# Sequence variants of a nanobody designed against an ATPase

Target, an ATPase or one domain of it: MSQTIAAIGEQALLDGFRLAGVSVFASSTDEEIRRAWTALPAHTAVVILTPRSAHALAPVMADPRSPMTVVLP

Starting nanobody, numbered sequentially along the chain: QWQLVESGGGLVQAGGSLRLSCTASGFISELIMVGWYRQTAGNEREWVAFIFREGITVYADSVKGRFTISRDNAKNTVYLQMNSLKPEDTAVYYCAAVRYRYGAAPGYWGQGTPVTVSS

Predicted starting complex, target first:
């Protein structure tokens, strides 16, 4: 029922999102990042990505069935 | 030191409109994400709408089509325009934001502004 805002990437860069109520998947390797992506709840509304995470997920982000993403600067 | 302050809450009849404002002690252009949560008594806070620095907006399904979030950097304010209000929209509304600093992304909450929608 309720939608989720999620974030994937290095914990230090995402601590503020967790405090603001975002569901943070702390991930520091490409493999961890891809696992976090596949583990996202089905009704995730938007995924916030660190630059490292966006690079690792670039092949899958073009799929129109993927959630909307926002990449941190 | 960073602070967020909400305003614009109040009592309104169903079908009416309110505009909430969120101002910050620093420049809102430094915030990579600003938005609104709401909370009813005895429940967890639920997200409502967010706007990102790039201009991307997202809305919860329950408010899509009725609420509009916007940012005015010149007035240093983020707005939530709430139209076609329903009694179910009754809640305390909180502004929340994340600032990006090199190496860190600290988060902030306001103190909340109550909104009551009477039937």
């Amino acid at each position: 029922m309720s939608q989720t805002i999620a974030a994937i990437g290095e914990q230090a860069l995402l601590d503020g999102f967790r405090l603001a109520g975002v569901s943070v998947f702390a991930s520091s390797t490409d493999e961890e990042i891809r696992r976090a992506w596949t583990a996202l709840p089905a009704h995730t509304a938007v995924v916030i990505l660190t630059p490292r995470s966006a690079h690792a997920l670039a092949p899958v982000m073009a799929d129109p069935r993927s959630p909307m993403t926002v990449v941190l600067p | 030191q960073w602070q967020l302050v909400e305003s614009g809450g109040g009592l309104v009849q169903a079908g009416g409109s309110l505009r909430l404002s969120c101002t910050a002690s620093g420049f809102i252009s430094e915030l990579i994400m600003v938005g609104w949560y709401r909370q009813t008594a005895g429940n967890e806070r639920e997200w409502v709408a967010f706007i990102f620095r790039e201009g991307i907006t997202v809305y919860a399904d329950s408010v899509k089509g009725r609420f509009t979030i916007s940012r005015d950097n010149a007035k240093n304010t983020v707005y939530l325009q709430m139209n076609s209000l329903k009694p179910e929209d009754t809640a305390v509304y909180y502004c929340a934001a994340v600032r990006y600093r090199y190496g860190a992304a600290p988060g902030y909450w306001g103190q909340g502004t109550p909104v009551t929608v009477s039937s």

All structures and binding effects described here are computed predictions rather than measurements.

## 1. I32->M, A104->M

The I32->M, A104->M variant should bind about as well as the starting design, which remains the template for further changes. In CDR1, I32 rests against target F17, L72 and P73, and the similarly hydrophobic methionine keeps L72 and P73. In CDR3, A104 only grazes target A12 and L13, so little seems lost when M104 finds no lasting partner.

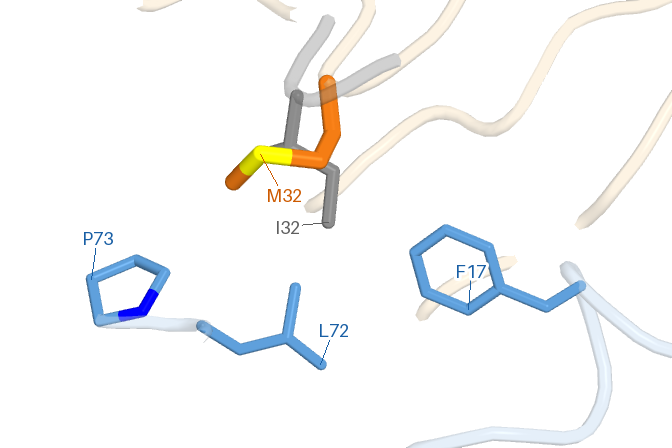
I32->M beside target F17, L72 and P73, with the old side chain gray, the new one orange and target residues blue. Each close-up shows one of several predicted models, with close polar atoms joined by dashes; the text counts only contacts that most of the models share.

## 2. F52->Y, A96->Y, A97->F, V98->W

Consider F52->Y, A96->Y, A97->F and V98->W, which together are predicted to worsen binding. In the template, F52 of CDR2 covers target strand residues V46, I48 and V70. In CDR3, V98 meets target helix residues G16 and F17, while A96 and A97 brush target A20. The variant cannot be placed reliably, but three consecutive aromatic rings may crowd the base of CDR3.

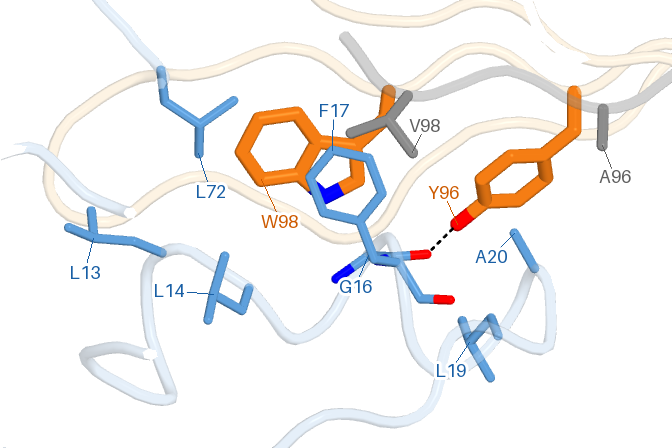
V98->W and A96->Y near target G16, F17, L19 and A20.

## 3. M33->I, E54->L, A97->L, A105->H

The model suggests that M33->I, E54->L, A97->L and A105->H leave affinity lower than before. M33 of CDR1 lies against target F17 and V22, and A105 of CDR3 forms a backbone-to-backbone hydrogen bond with target G16. Binder E54 and A97 hardly reach the target. The variant's binding geometry is unresolved, though histidine may be too bulky so near the helix, and branched isoleucine may lack methionine's reach.

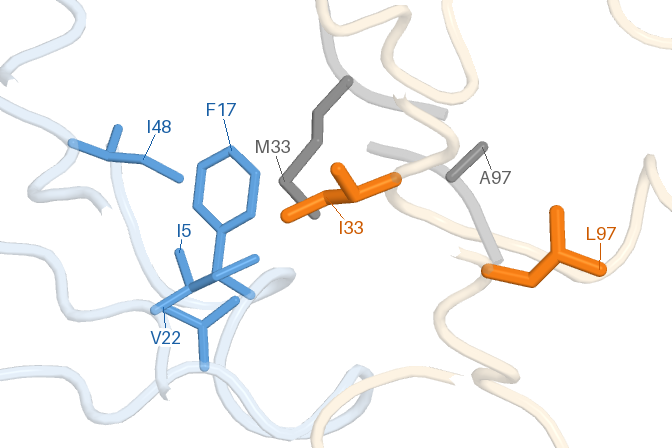
M33->I and A97->L with target I5, F17, V22 and I48.

## 4. I32->H, G103->S

With I32->H and G103->S, predicted binding suffers. Histidine brings a polar ring to the position facing target F17, L72 and P73, a plausible mismatch with this nonpolar patch. G103 of CDR3 only skims target A12 and L13, but may give the loop useful flexibility. No dependable complex emerges to distinguish these explanations.

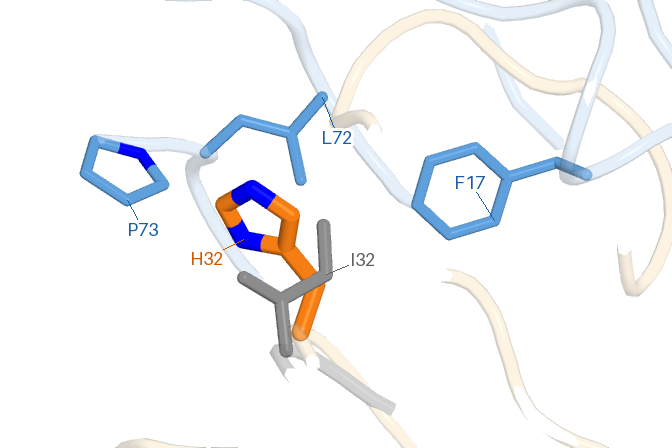
I32->H, laid onto the template's pose, with target F17, L72 and P73.

## 5. I32->V, E54->D, V98->T, G107->A

The I32->V, E54->D, V98->T, G107->A variant should bind less tightly than the template. Its placement is uncertain. Binder E54 and G107 make only marginal contact, whereas I32 and V98 both lean on target F17. Shortening the isoleucine and swapping a valine methyl for a hydroxyl may weaken the hydrophobic cover around that ring.

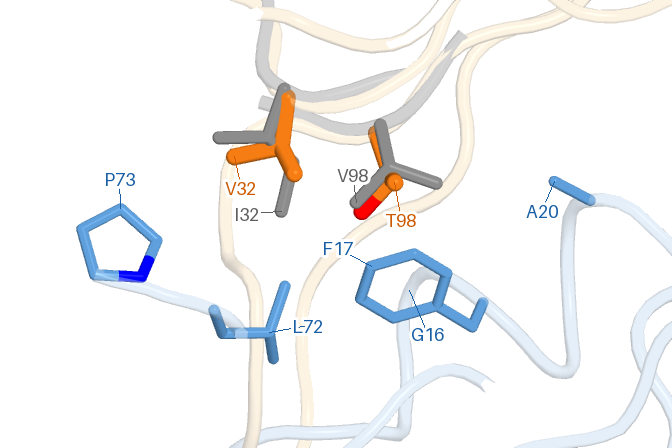
I32->V and V98->T, superposed on the template's pose, with target G16, F17, L72 and P73.

## 6. R53->S, A104->Y, A105->S, G107->A

Consider R53->S, A104->Y, A105->S and G107->A, which together are expected to improve binding. S105 retains the backbone bond to target G16 and the contact with F17, and its hydroxyl adds a hydrogen bond to the backbone of target L13. Further along CDR3, the new methyl of A107 settles against target G16 and L19. Small side chains plausibly suit this helix face because its glycine permits a close approach.

S53 of CDR2 makes no persistent contact and Y104 remains peripheral, so positions 105 and 107 are the likelier contributors, although neither is tested alone. All four changes enter the template.

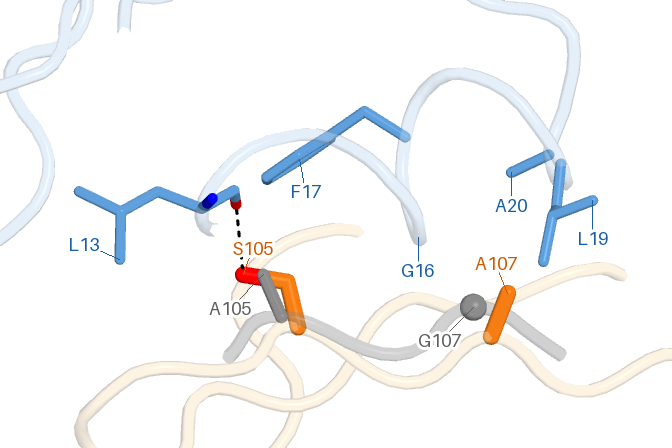
A105->S and G107->A beside target L13, G16, F17, L19 and A20.

## 7. E54->F, V98->P, Y100->N, G103->S

The model suggests that E54->F, V98->P, Y100->N and G103->S leave affinity far lower than before. No trustworthy bound structure results. Proline may distort CDR3 where V98 meets target G16 and F17, and asparagine removes the ring that Y100 lays against target P73. Binder positions 54 and 103 have little contact to lose, but could also contribute.

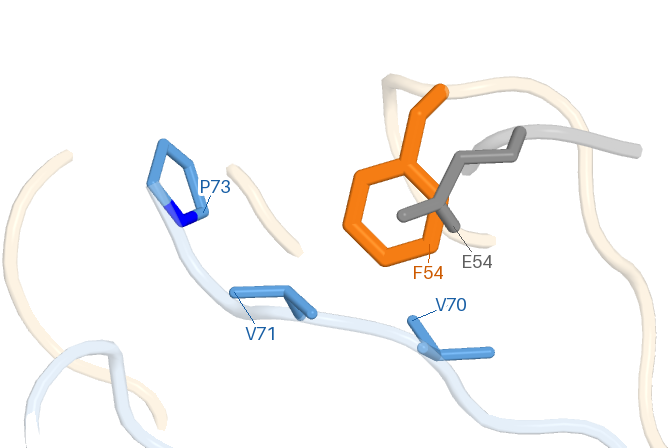
E54->F near target V70, V71 and P73.

## 8. F52->S, G103->A

With F52->S and G103->A, computed binding suffers greatly. F52 covers target I48 and V70 in the template, and a small, polar serine would probably leave that hydrophobic strand surface exposed. Alanine at 103 may also restrict CDR3. Both are inferences, since the variant has no well-defined position on the target.

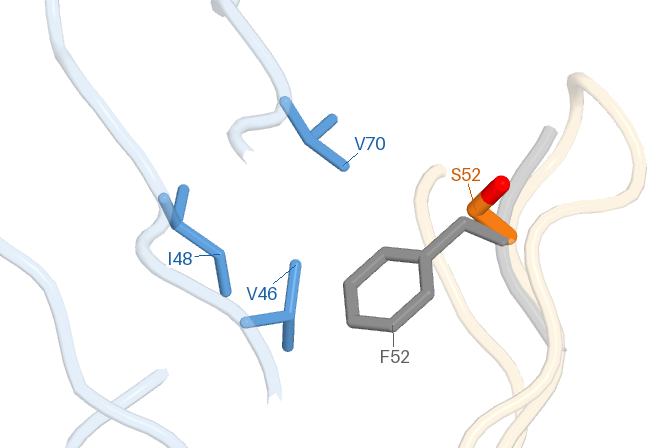
F52->S, laid onto the template's pose, with target V46, I48 and V70.

## 9. V98->W, Y100->F

The V98->W, Y100->F variant should bind less tightly than the template. Phenylalanine at 100 preserves the ring that meets target P73, whereas tryptophan at 98 adds considerable bulk opposite target G16 and F17. The new contacts are unresolved, but crowding at 98 would also fit variant 2.

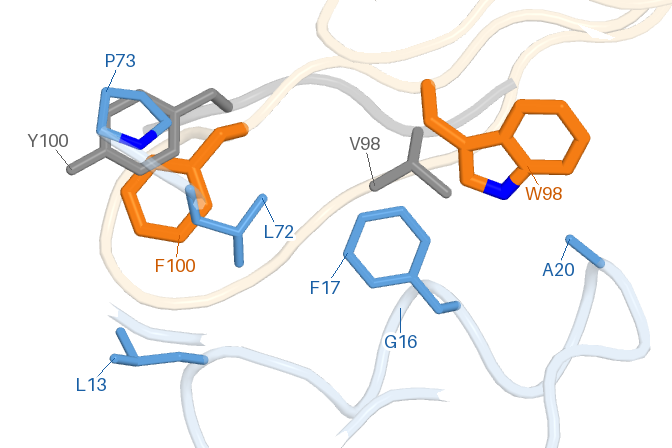
V98->W and Y100->F with target G16, F17, L72 and P73.

## 10. I56->T, Y104->K

Consider I56->T and Y104->K, which are predicted to improve binding. In CDR2, I56 contacts target M68 and V70. The smaller threonine keeps V70, which binder E54 now also engages. K104 gives up the tyrosine's glancing contact with target A12 and L13. CDR2 may sit more snugly, and lysine may suit an exposed position, but the contacts explain the gain only partly. Both changes are carried forward.

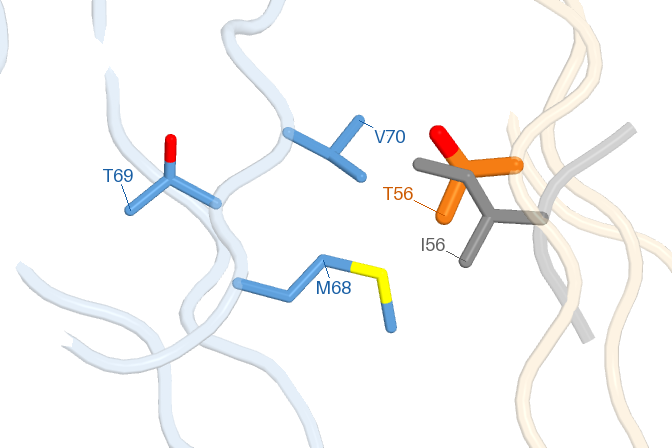
I56->T beside target M68, T69 and V70.

## 11. F50->R, E54->D, V98->K, A107->G

The model suggests that F50->R, E54->D, V98->K and A107->G leave affinity much lower than before. Charges replace F50 of CDR2, which rests on target I5, and V98, which faces target F17; burying either is probably costly. The other changes shorten E54 beside target V70 and remove the methyl that meets target G16 and L19. No reliable complex is available to apportion the loss.

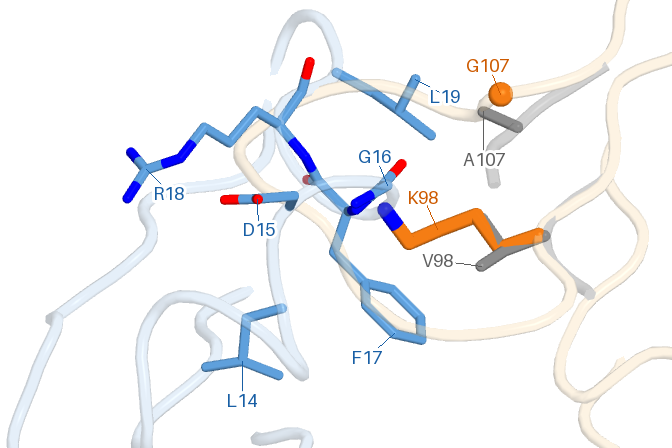
V98->K and A107->G, superposed on the template's pose, with target residues L14 through L19.

## 12. V98->Y, Y100->L

For V98->Y with Y100->L, modelled binding suffers. Y98 still meets target G16 and F17, but L100 contacts target L13 in place of L72 and P73. Elsewhere, binder I32 loses target L72, and the S105 side chain loses its hydrogen bonds to the backbone of target L13 and G16. The larger residue at 98 may shift CDR3, keeping its own contacts at its neighbors' expense.

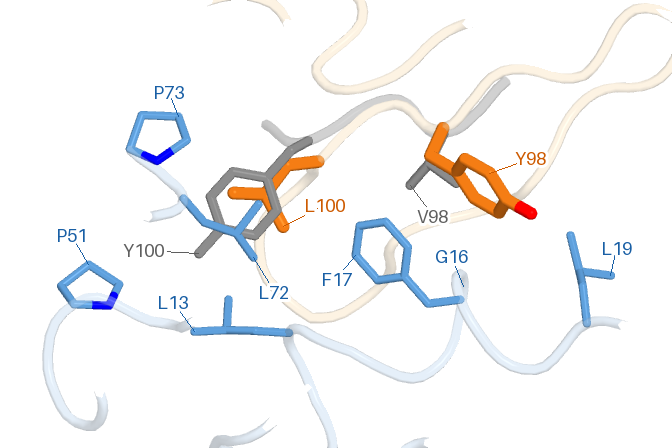
V98->Y and Y100->L with target L13, G16, F17, L72 and P73.

## 13. E30->S, M33->R

The E30->S, M33->R variant should bind far less tightly than the template. Of these CDR1 residues, E30 has no stable contact, while M33 lies against target F17. A charged arginine at that hydrophobic site is therefore the more probable cause, although the variant's orientation on the target is uncertain.

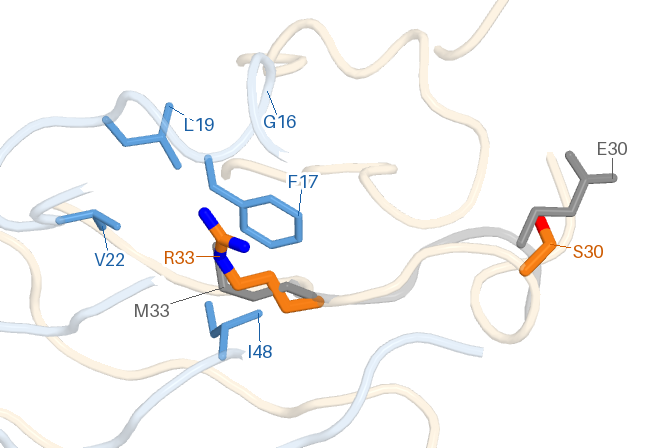
M33->R and E30->S, laid onto the template's pose, with target F17, V22 and I48.

## 14. I32->T, M33->R, V58->I, R101->Y

Consider I32->T, M33->R, V58->I and R101->Y, which are expected to worsen binding sharply. No convincing bound arrangement is found. Arginine again replaces M33, now beside a more polar residue at 32, consistent with target F17 preferring nonpolar partners. V58 of CDR2 adjoins target A45 and V46, and R101 of CDR3 lacks a regular partner; the effects of changing them cannot be separated.

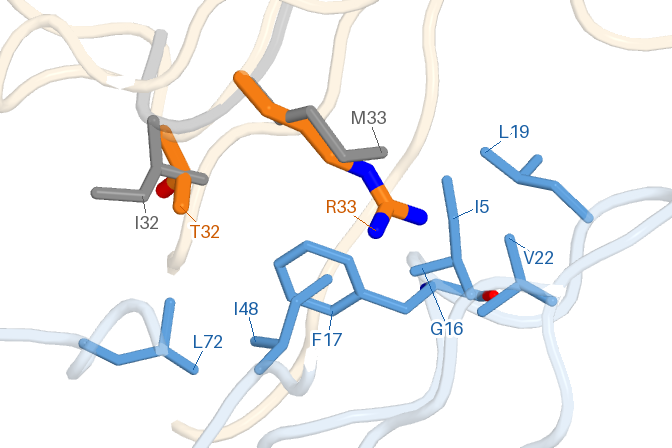
M33->R and I32->T, superposed on the template's pose, with target F17, V22, I48 and L72.

## 15. F50->P, F52->N

The model suggests that F50->P and F52->N leave affinity far below the template's. The changes remove the CDR2 rings that cover target I5, I48 and V70, and the variant has no clear binding mode. Asparagine is probably a poor partner for these aliphatic side chains, and proline may also disrupt the binder's own strand.

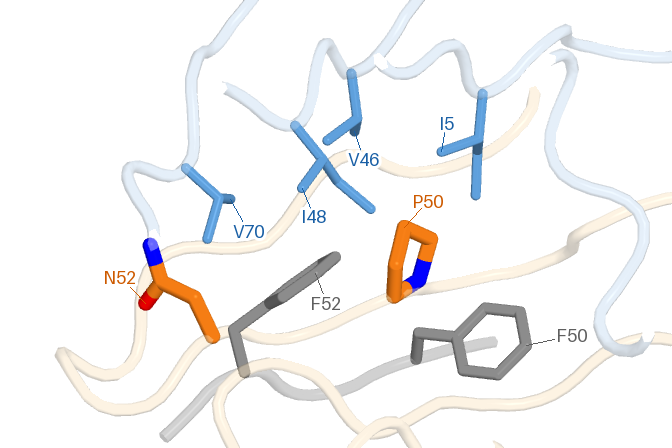
F52->N and F50->P with target I5, V46, I48 and V70.

## 16. T56->M, S105->I

With T56->M and S105->I, predicted binding suffers severely. Isoleucine cannot reproduce serine's side-chain hydrogen bonds to the backbone of target L13 and G16, and its branched bulk may push CDR3 off the helix. Methionine at 56 also adds length beside target V70. The complex is too uncertain to confirm either effect.

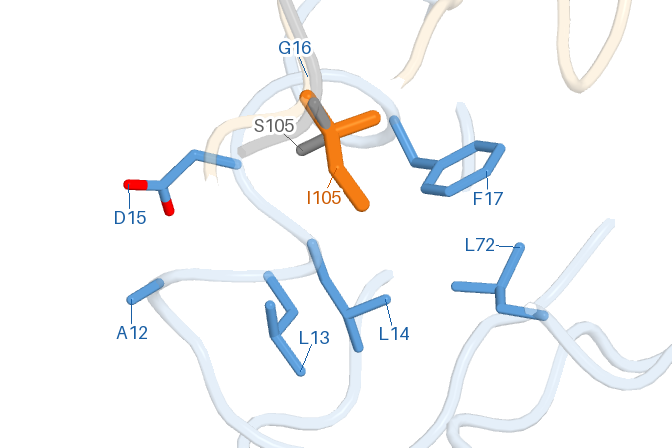
S105->I beside target residues A12 through F17 and L72.

## 17. I32->M, P106->L

The I32->M, P106->L variant should bind far more tightly than the template. M32 keeps target F17 and L72 but releases P73, while L106 of CDR3 just brushes target G16, where proline had no lasting contact. These small differences do not explain so large a gain. Removing proline might relax the backbone between binder S105 and A107. Methionine at 32 brought no clear benefit in variant 1, but its context differed, so neither change can take sole credit. Both join the template.

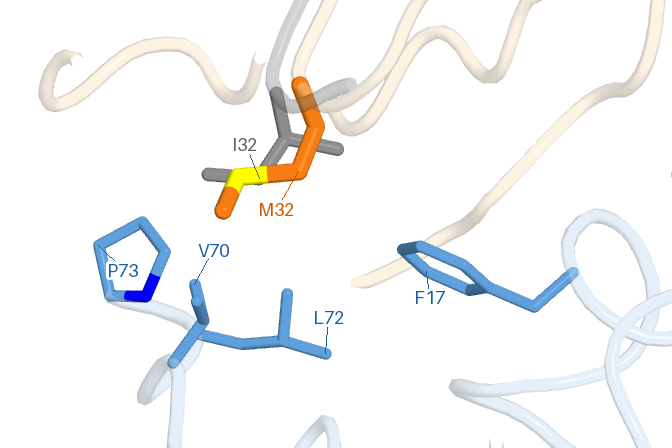
I32->M with target F17, V70, L72 and P73.

## 18. F52->Y, S105->T

Consider F52->Y and S105->T, which are predicted to worsen binding greatly. Y52 keeps target I48 and V70 but loses V46. The T105 hydroxyl still bonds to the backbone of target L13 and G16, and the residue now presses against L13, but its backbone-to-backbone bond with G16 disappears. Binder Y100 also leaves target L72 and P73, although M32 picks up P73. An extra hydroxyl and an extra methyl thus appear enough, together, to unsettle a close fit.

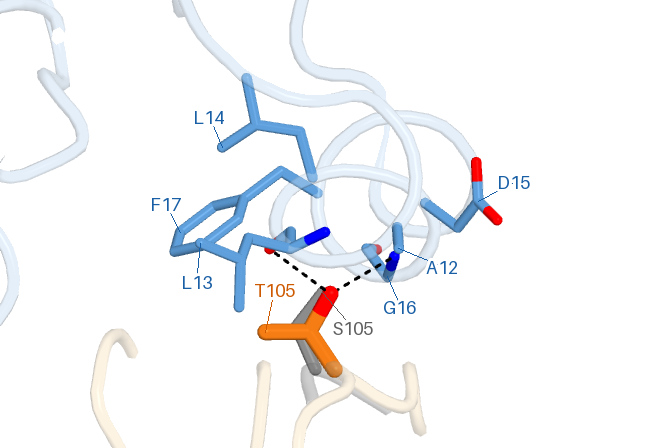
S105->T beside target residues A12 through F17.

## 19. T57->I, Y100->I

The model suggests that T57->I and Y100->I leave affinity about where it was. In CDR2, position 57 loses only a faint contact with target M68. I100 retains target L72 and trades P73 for F17, suggesting that an aliphatic side chain can stand in for the ring. The template is unchanged.

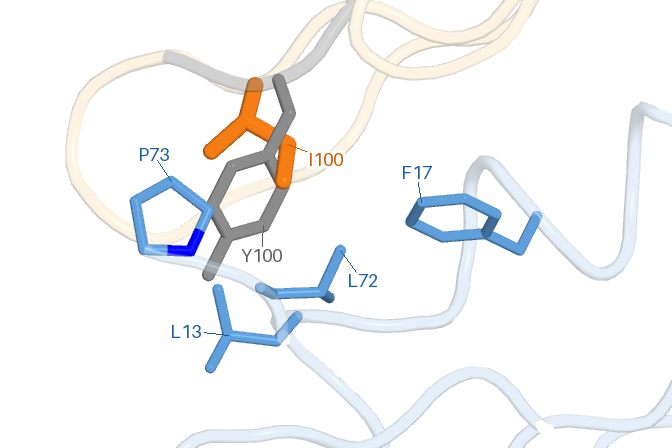
Y100->I with target L13, F17, L72 and P73.

## Final design and target preferences

The best design is variant 17, which is predicted to bind far more tightly than the starting nanobody, with a confidently modelled interface. It carries I32->M, R53->S, I56->T, A104->K, A105->S, P106->L and G107->A.

Final sequence: QWQLVESGGGLVQAGGSLRLSCTASGFISELMMVGWYRQTAGNEREWVAFIFSEGTTVYADSVKGRFTISRDNAKNTVYLQMNSLKPEDTAVYYCAAVRYRYGKSLAYWGQGTPVTVSS

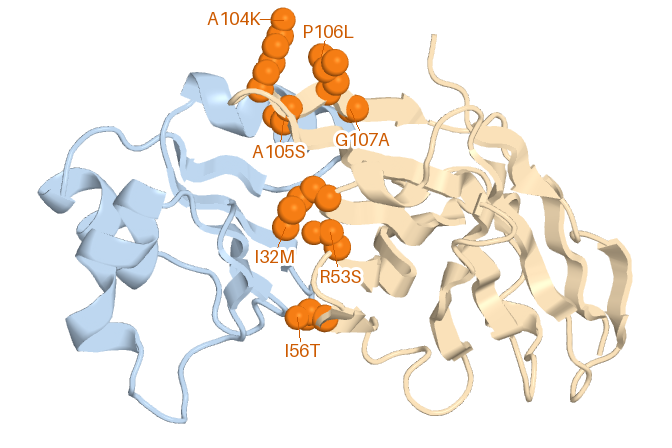
The final complex, with the target pale blue, the binder pale orange and side chains that differ from the start as orange spheres.

Along the target helix from L13 to A20, the predictions favor compact CDR3 residues: serine at 105 to hydrogen-bond with the backbone, alanine at 107 and valine at 98. Leucine at 106 is favored together with methionine at 32, for reasons the contacts leave open. Around target F17, V22, L72 and P73, the preference is for hydrophobic partners, supplied by binder M32, M33 and either tyrosine or isoleucine at 100.

Over target strand residues I5, V46, I48 and V70, the predictions favor phenylalanine at binder positions 50 and 52, flanked by E54, T56 and V58. Framework residues, none of them varied, complete the interface: Y37 and W109 hydrogen-bond to the backbone of target A20 and L19, respectively, while W47 and D61 engage target Q3.

Because every variant combines changes, the warnings for individual positions are inferences. The predictions disfavor positive charge at binder positions 33, 50 and 98, polar residues at 32, large rings or proline at 98, replacement of F52, and side chains larger than serine at 105.